The target is the N-terminal phage integrase SAM-like domain-containing protein from Enterococcus faecium, and the binder is a 68-residue minibinder.

Target sequence: MRGGVRKRGKRWYYYFEDINDDGSRKKVEKVGGDTRPEAEAALRKVLSDIDETGQYFLGTDTRVKQYLDFWMEEYVKLNLKYNTYENYRFTIKNHINGYLGKKKLTDLSPALLQNFINAEFNRIRQKSPIL

Starting binder sequence: DPAVVAGLREYRISDNERLYNVDIERRNPATGRRKHLFLFVRERRDDGRRRFALDLVLLDDDELAALQ

Computed backbone of the complex, before any changes:
């Protein structure tokens, strides 16, 4: 697993590879603590969360569509059946990305999610054929 | 009987982590069977930064019952 710790000044930092908004990889470095063991524990927790759940916690500049495209390729495609992958791909395209796809992850809030629910509910009620 | 029922649940996992579950239930008009789209939004707060993880689960009524 790629990653490590190093001391910068009086504090210990951990570093690992993460994903940019455009899907490219980048190195991330964060404060891990005042001691080497604290930083190693922080790194192990981050790497364990990724390995255990298949989830990456991403930050400010990632948009929902970018995250879900990454999640589809790094988790769903590798761990789930092909028919399930296709069902999720269509669901994201048809029901999620229209409203949420261009929103930043940091814009996600109860209010935004409730607005998404309301918009999706209204859109489906209006799909009935007129004639 | 509505074609969709939807809701938002919020769970406090810890002081620094929340989980939001968006549940959108859809009815297949041809068969009457229902499917749930769950969108899980996990928010962690560390070092003053907000970071997020998302995943989806798509289940039908039989699959949902099996999880209980």
């Amino acid at each position: 697993m790629r990653g490590g710790v190093r001391k910068r000044g009086k504090r210990w930092y951990y570093y690992f590879e993460d994903i940019n908004d455009d899907g490219s990889r980048k190195k991330v470095e964060k404060v891990g603590g005042d001691t080497r063991p604290e930083a190693e524990a922080a790194l192990r927790k981050v790497l364990s969360d990724i390995d255990e759940t298949g989830q990456y916690f991403l930050g400010t500049d990632t948009r929902v569509k970018q995250y879900l495209d990454f999640w589809m390729e790094e988790y769903v495609k590798l761990n789930l059946k092909y028919n399930t992958y296709e069902n999720y791909r269509f669901t994201i395209k048809n029901h999620i990305n229209g409203y949420l796809g261009k929103k930043k992850l940091t814009d996600l809030s109860p209010a935004l999610l409730q607005n998404f629910i309301n918009a999706e509910f209204n859109r489906i009620r209006q799909k009935s054929p007129i004639l | 009987d509505p074609a969709v029922v939807a809701g938002l649940r919020e769970y406090r996992i810890s002081d620094n982590e929340r989980l939001y579950n968006v549940d959108i239930e859809r009815r297949n008009p041809a068969t009457g069977r229902r499917k749930h789209l769950f969108l899980f939004v996990r928010e962690r707060r560390d070092d003053g930064r907000r970071r997020f993880a998302l995943d989806l689960v798509l289940l039908d009524d039989d699959e949902l019952a099996a999880l209980q």

All structures here are computed, so every effect on binding is a prediction rather than a measurement.

The starting binder lays four strands against the target's helices and loops. Its Val4, Leu8, Tyr20, Val22 and Ile24 cover the target helix that runs from Pro110 to Ile124. Along the fourth strand, binder Phe52 lies against target Leu105, Thr106 and Leu108, binder Leu54 sits among target Val64, Tyr67, Leu68 and Leu105, and binder Leu56 meets target Trp71, Ile92 and Ile96.

Each variant is built on and compared with the reference, the best design so far. Replacements are always in the binder.

Problem: Does Phe52→Leu/Leu54→Lys/Asp55→Tyr make the binder bind better?

Solution: No, predicted binding is far worse, and no reliable pose emerges. Putting charged lysine into the hydrophobic site of binder Leu54 is a plausible cause, but the replacements cannot be separated.

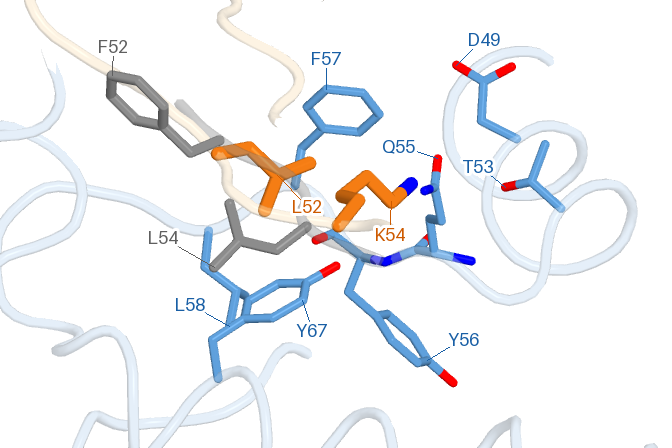
Leu54→Lys and Phe52→Leu laid onto the earlier pose near target Gln55, Phe57, Leu58 and Tyr67, with old side chains gray, new ones orange and target residues blue. Each close-up shows one of several predicted models, with close polar atoms joined by dashes; the text counts only contacts that most of the models share.

Problem: Does Val22→Ala/Phe52→Tyr/Leu58→Thr gain or lose affinity?

Solution: Neither, according to the prediction, so the reference stays. Binder Ala22 keeps target Ile117 but gives up Leu113 and Phe116. Binder Tyr52 loses target Leu108 while preserving the backbone hydrogen bond to target Leu58, and binder Thr58 hydrogen-bonds to target Asn87. Gains and losses may cancel.

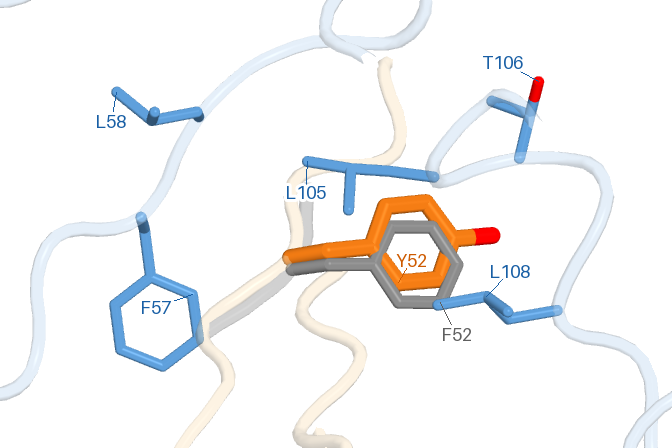
Phe52→Tyr beside target Leu58, Leu105, Thr106 and Leu108.

Problem: Is Val4→Trp/Val22→Ser a gain-of-binding variant?

Solution: No, it is predicted to lose binding. The pose shifts, and binder Trp4 touches target Phe121 but no longer Ile124. Binder Ser22, small and polar, lets go of target Leu113 and Phe116. Both probably suit this hydrophobic helix face less well than valine.

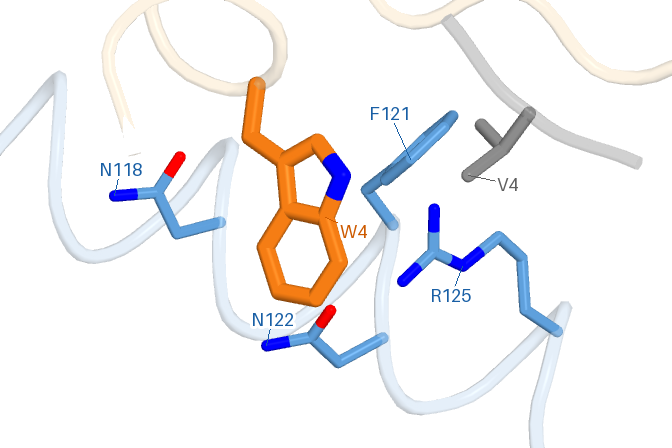
Val4→Trp near target Phe121 and Arg125, with the old binder laid onto the new pose.

Problem: Does Ala6→Gly/Arg18→Val/Asp55→Ser improve binding?

Solution: Yes, predicted binding goes up, and this variant becomes the reference. Binder Ser55 stays against target Trp71 but lacks the aspartate's hydrogen bond to target Gln55. Binder position 6 still only grazes target Ile117, and position 18 has no lasting contact. Removing a charge beside the tryptophan might help, though the contacts do not explain the gain.

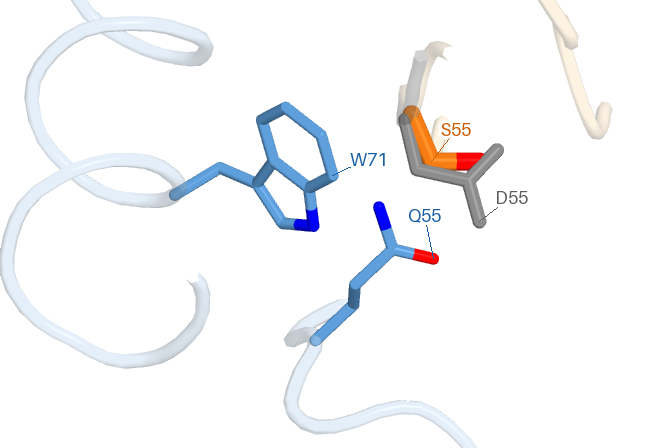
Asp55→Ser with target Gln55 and Trp71.

Problem: Is affinity gained or lost with Asp23→Gln/Leu56→Ile/Val57→Gln?

Solution: It is gained in the model, and these replacements are carried forward. Binder Ile56 touches target Trp71, Tyr88 and Ile92, as the leucine did in the reference. Binder position 57 still just brushes target Tyr88, and position 23 has no stable contact. Nothing here shows which replacement helps.

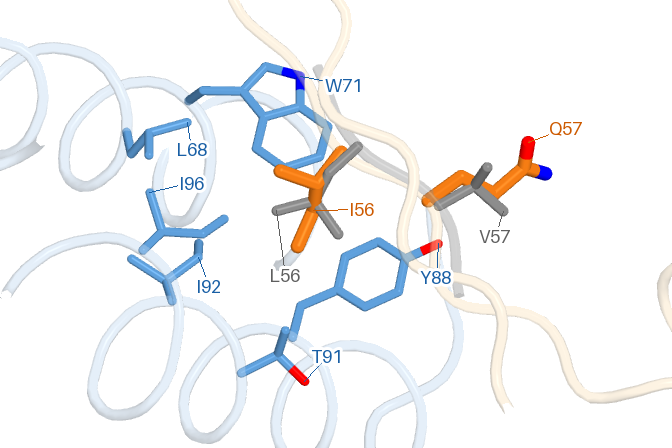
Leu56→Ile and Val57→Gln near target Trp71, Tyr88 and Ile92.

Problem: Should Tyr20→Leu/Arg50→Tyr/Ala53→Val count as a gain of binding?

Solution: No, it is predicted to bind far worse, with no dependable pose. In the reference, binder Tyr20 covers target Pro110 and Leu113, binder Arg50 hydrogen-bonds to the backbone of target Thr106 and Leu108, and binder Ala53 fits against target Gln55 and Phe57. Disturbing any of these could be responsible.

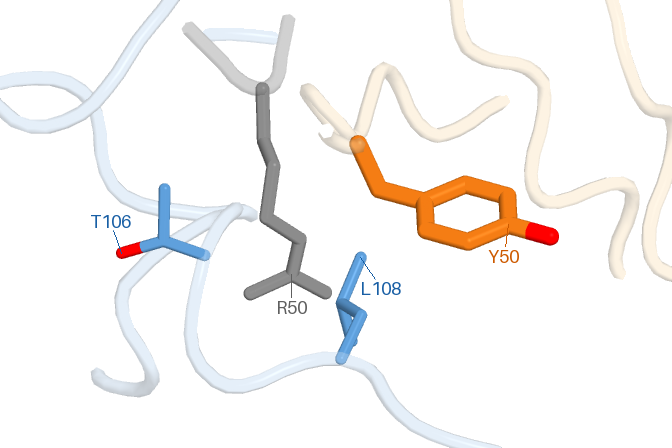
Arg50→Tyr laid onto the earlier pose beside target Thr106 and Leu108.

Problem: Does Tyr20→Gly/Val22→Ala/Ser55→Gly strengthen binding?

Solution: No, computed binding is much weaker. Binder Gly20 loses target Pro110 and hardly reaches Leu113, binder Ala22 retains only target Ile117, and binder Gly55 leaves target Trp71. Ala22 appeared earlier in a neutral variant, which suggests that the glycines, or the combined loss of hydrophobic cover, do the damage.

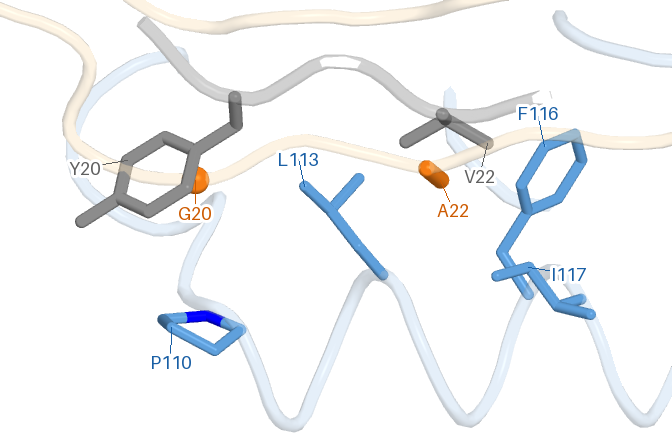
Val22→Ala and Tyr20→Gly facing target Pro110, Leu113, Phe116 and Ile117.

Problem: Does Val5→Thr/Glu25→Thr raise or lower affinity?

Solution: It raises predicted affinity and becomes the reference. Binder Thr5 makes a glancing contact with target Phe121, while position 25 still has no persistent partner. Threonine suits exposed strand positions and may steady the binder's sheet, but the contacts leave the gain unexplained.

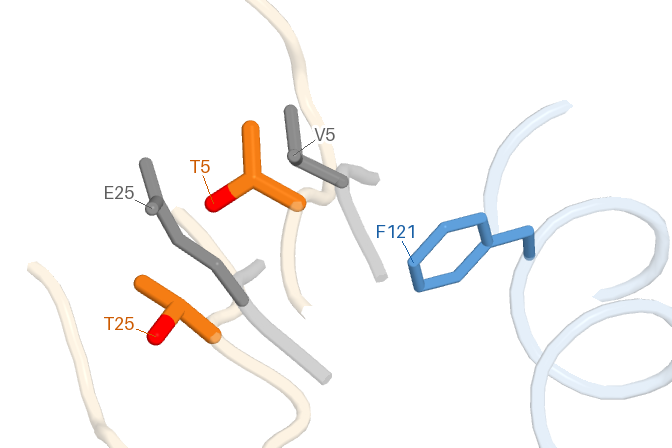
Val5→Thr and Glu25→Thr, with target Phe121.

Problem: Is Phe52→Gln/Leu54→Tyr a gain-of-binding variant?

Solution: No, the predicted loss is large, and the model finds no trustworthy pose. Polar glutamine probably serves the patch around target Leu105 and Leu108 poorly, and tyrosine may be too bulky or polar for the site of binder Leu54.

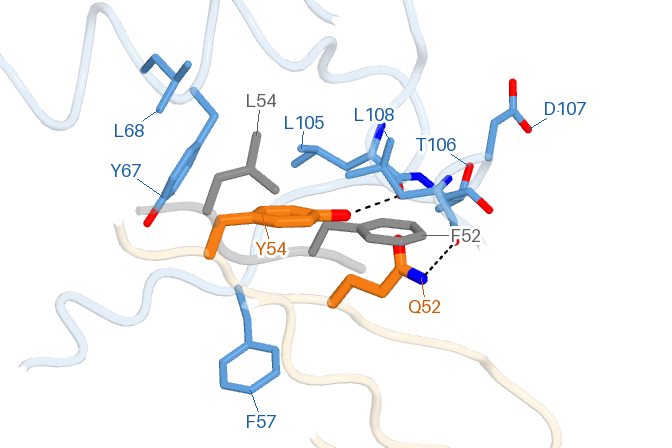
Leu54→Tyr and Phe52→Gln near target Tyr67, Leu68, Leu105 and Leu108.

Problem: Does Tyr11→Leu/Pro29→Gly/Ala53→Pro make binding better?

Solution: No, it is predicted to be far worse. Binder Pro53 leaves target Gln55 and Phe57 for Tyr67, the pose shifts, and binder Arg42 and Arg44 also lose target Phe57. Binder positions 11 and 29 make no regular contact, so suspicion falls on the new proline, which lacks a backbone NH and tends to distort strands.

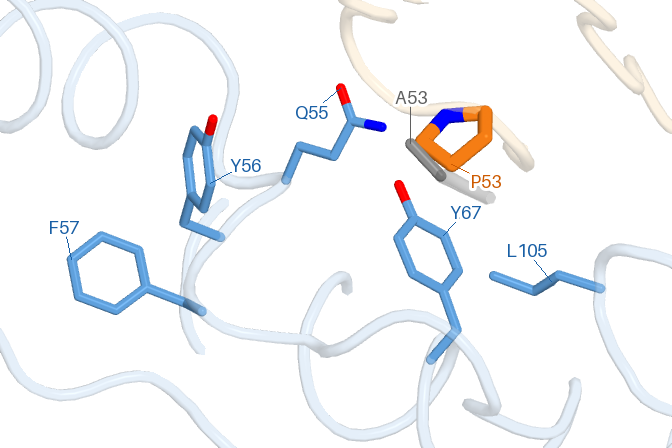
Ala53→Pro near target Gln55, Phe57 and Tyr67.

Problem: Does Tyr11→Ile/Leu37→Val/Leu54→Asn gain or lose affinity?

Solution: It loses a great deal of predicted affinity. In a shifted pose, binder Asn54 abandons the hydrophobic pocket for target Thr53, as might be expected of a polar side chain. The shorter binder Val37 loses target Ile96 and only skims Thr91, while position 11 remains without a firm contact.

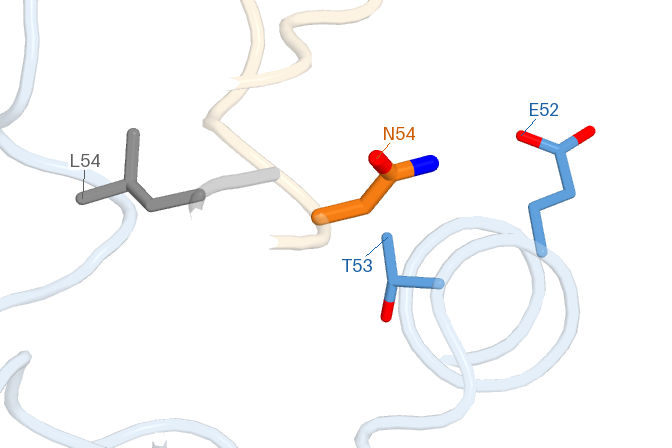
Leu54→Asn near target Glu52 and Thr53, with the old binder laid onto the new pose.

Problem: Should Ala53→Ile/Ser55→Trp/Gln57→Lys be considered a gain of binding?

Solution: No, predicted binding is about neutral, and the reference stays. The pose shifts: binder Ile53 trades target Phe57 for Tyr56, binder Trp55 reaches target Ser48 and Ile50 as well as Trp71, and binder Lys57 forms a salt bridge with target Asp49. These additions may be offset by losses, including binder Phe52's backbone bond to target Leu58.

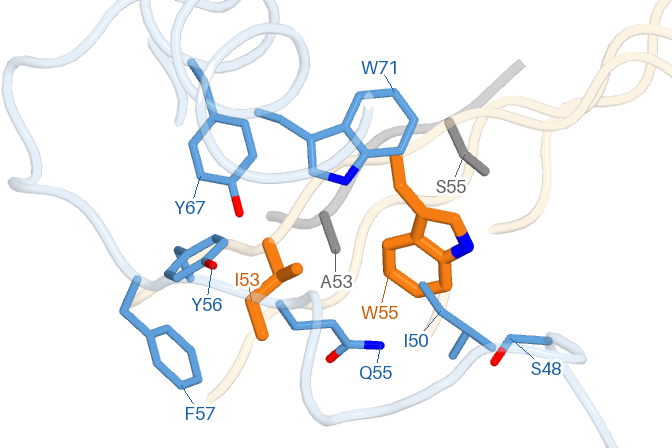
Ala53→Ile and Ser55→Trp near target Ser48, Ile50, Tyr56 and Trp71.

Problem: Does Val22→Pro/Ile56→Leu/Gln57→Arg improve binding?

Solution: No, modelled binding is worse. Binder Leu56 keeps the isoleucine's partners, and binder Arg57 still only grazes target Tyr88. Binder Pro22 loses target Phe116 and may kink its strand as the pose shifts. The variant also undoes part of an earlier improvement, so proline cannot take all the blame.

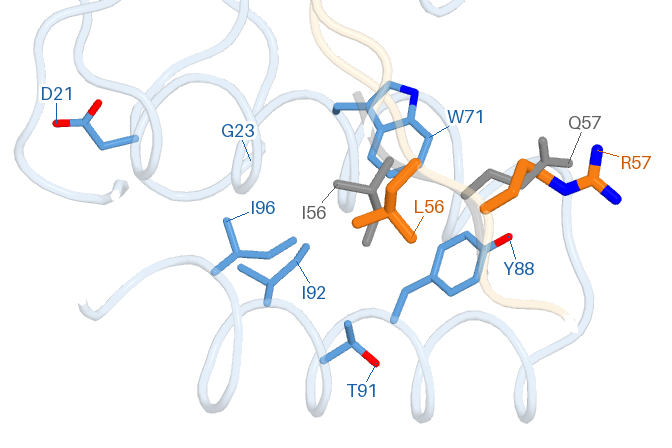
Ile56→Leu and Gln57→Arg near target Trp71, Tyr88 and Ile92.

Problem: Is affinity gained or lost with Ile13→Val/Arg26→Pro/Phe52→Met?

Solution: Neither gain nor loss is predicted, so the reference stands. Binder Met52 keeps target Leu105 and the backbone bond to target Leu58, though not Thr106 or Leu108. Binder Pro26 gives up the hydrogen bond to target His95 but touches target Ile124 and Leu131, and position 13 has no settled contact. Neither the aromatic ring nor the His95 bond appears essential.

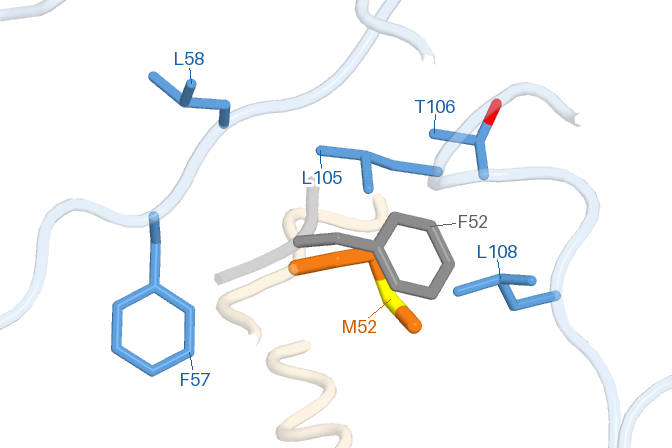
Phe52→Met beside target Leu58, Leu105, Thr106 and Leu108.

Problem: Is Arg51→Trp/Leu54→Trp/Leu67→His a gain-of-binding variant?

Solution: No, it is expected to lose binding. Binder Trp54 stays in the pocket, exchanging target Leu68 for Leu100, but the pose shifts, perhaps to make room. Binder Trp51 adds target Tyr56, and binder His67 brushes target Asp49. The loss is milder than in the earlier variants at position 54, possibly because tryptophan remains largely hydrophobic.

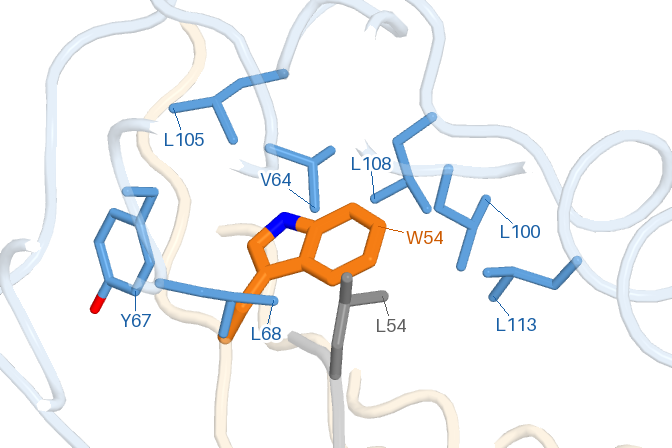
Leu54→Trp among target Val64, Tyr67, Leu68, Leu100 and Leu105.

Problem: Does Val4→Phe/Ile13→Glu/Arg51→Gln make the binder bind better?

Solution: No, the prediction is weaker binding. Binder Phe4 adds target Ile117 and Glu120 but loses Arg125, while binder Leu8, Val22 and Ile24 each lose a partner on the same helix. The ring may be crowding out its neighbors. Binder Gln51 also loses target Leu58, and Glu13 has no consistent contact.

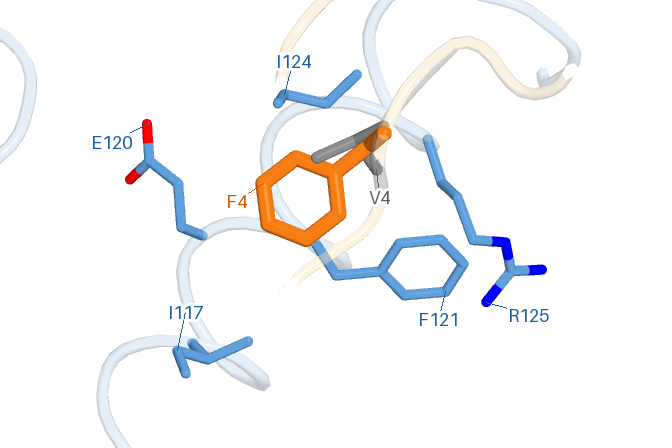
Val4→Phe against target Ile117, Glu120, Phe121, Ile124 and Arg125.

Problem: Does Tyr11→Phe/Leu54→Lys gain or lose affinity?

Solution: It loses predicted affinity by a wide margin. Binder Lys54 retains only target Leu105, the pose shifts, and binder Arg42 and Arg44 come off target Phe57. Position 11 has no steady partner before or after, so the likeliest cause is the cost of placing a charge in the leucine's pocket.

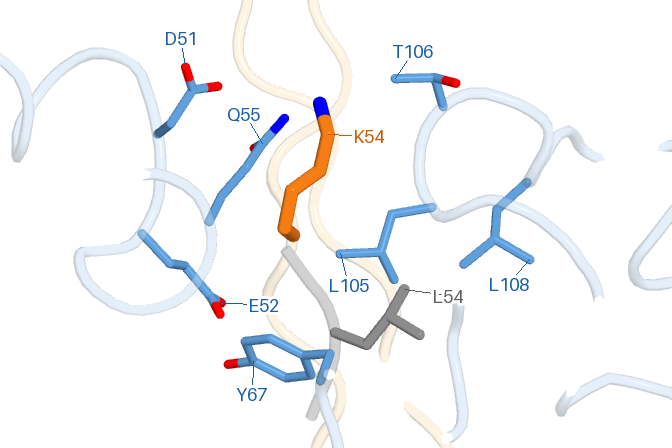
Leu54→Lys near target Gln55, Tyr67, Leu105 and Leu108.

The best design overall carries Val5→Thr/Ala6→Gly/Arg18→Val/Asp23→Gln/Glu25→Thr/Asp55→Ser/Leu56→Ile/Val57→Gln. It is predicted to bind far better than the start, with a confidently modelled interface.

Its sequence: DPAVTGGLREYRISDNEVLYNVQITRRNPATGRRKHLFLFVRERRDDGRRRFALSIQLLDDDELAALQ

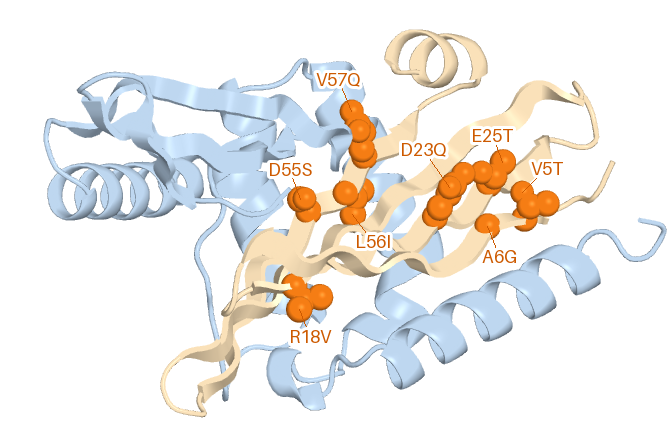
The whole final complex, with the target pale blue, the binder pale orange and side chains that differ from the start as orange spheres.

For this target, the predictions favor well-fitted hydrophobic side chains on intact strands. The clearest case is binder Leu54 among target Val64, Tyr67, Leu68 and Leu105: every variant with a charged, polar or larger residue there fares worse. Binder position 52 can be Phe, Tyr or Met, each touching target Leu105 and pairing backbones with target Leu58. Binder Ile56 fits against target Trp71, Tyr88 and Ile92, and binder Arg50 supplies hydrogen bonds to the backbone of target Thr106 and Leu108.

Along the target helix from Pro110 to Arg125, the predictions favor compact Val4, aromatic Tyr20 and aliphatic Leu8, Val22 and Ile24 in the binder, although Ala22 can be tolerated. They disfavor large rings at binder position 4, smaller residues at 20 and proline at 22 or 53. Because replacements always come in groups, these preferences remain inferences. The predicted gains come from variants that preserve the hydrophobic core of the interface while making modest changes, mostly at its edges or away from it.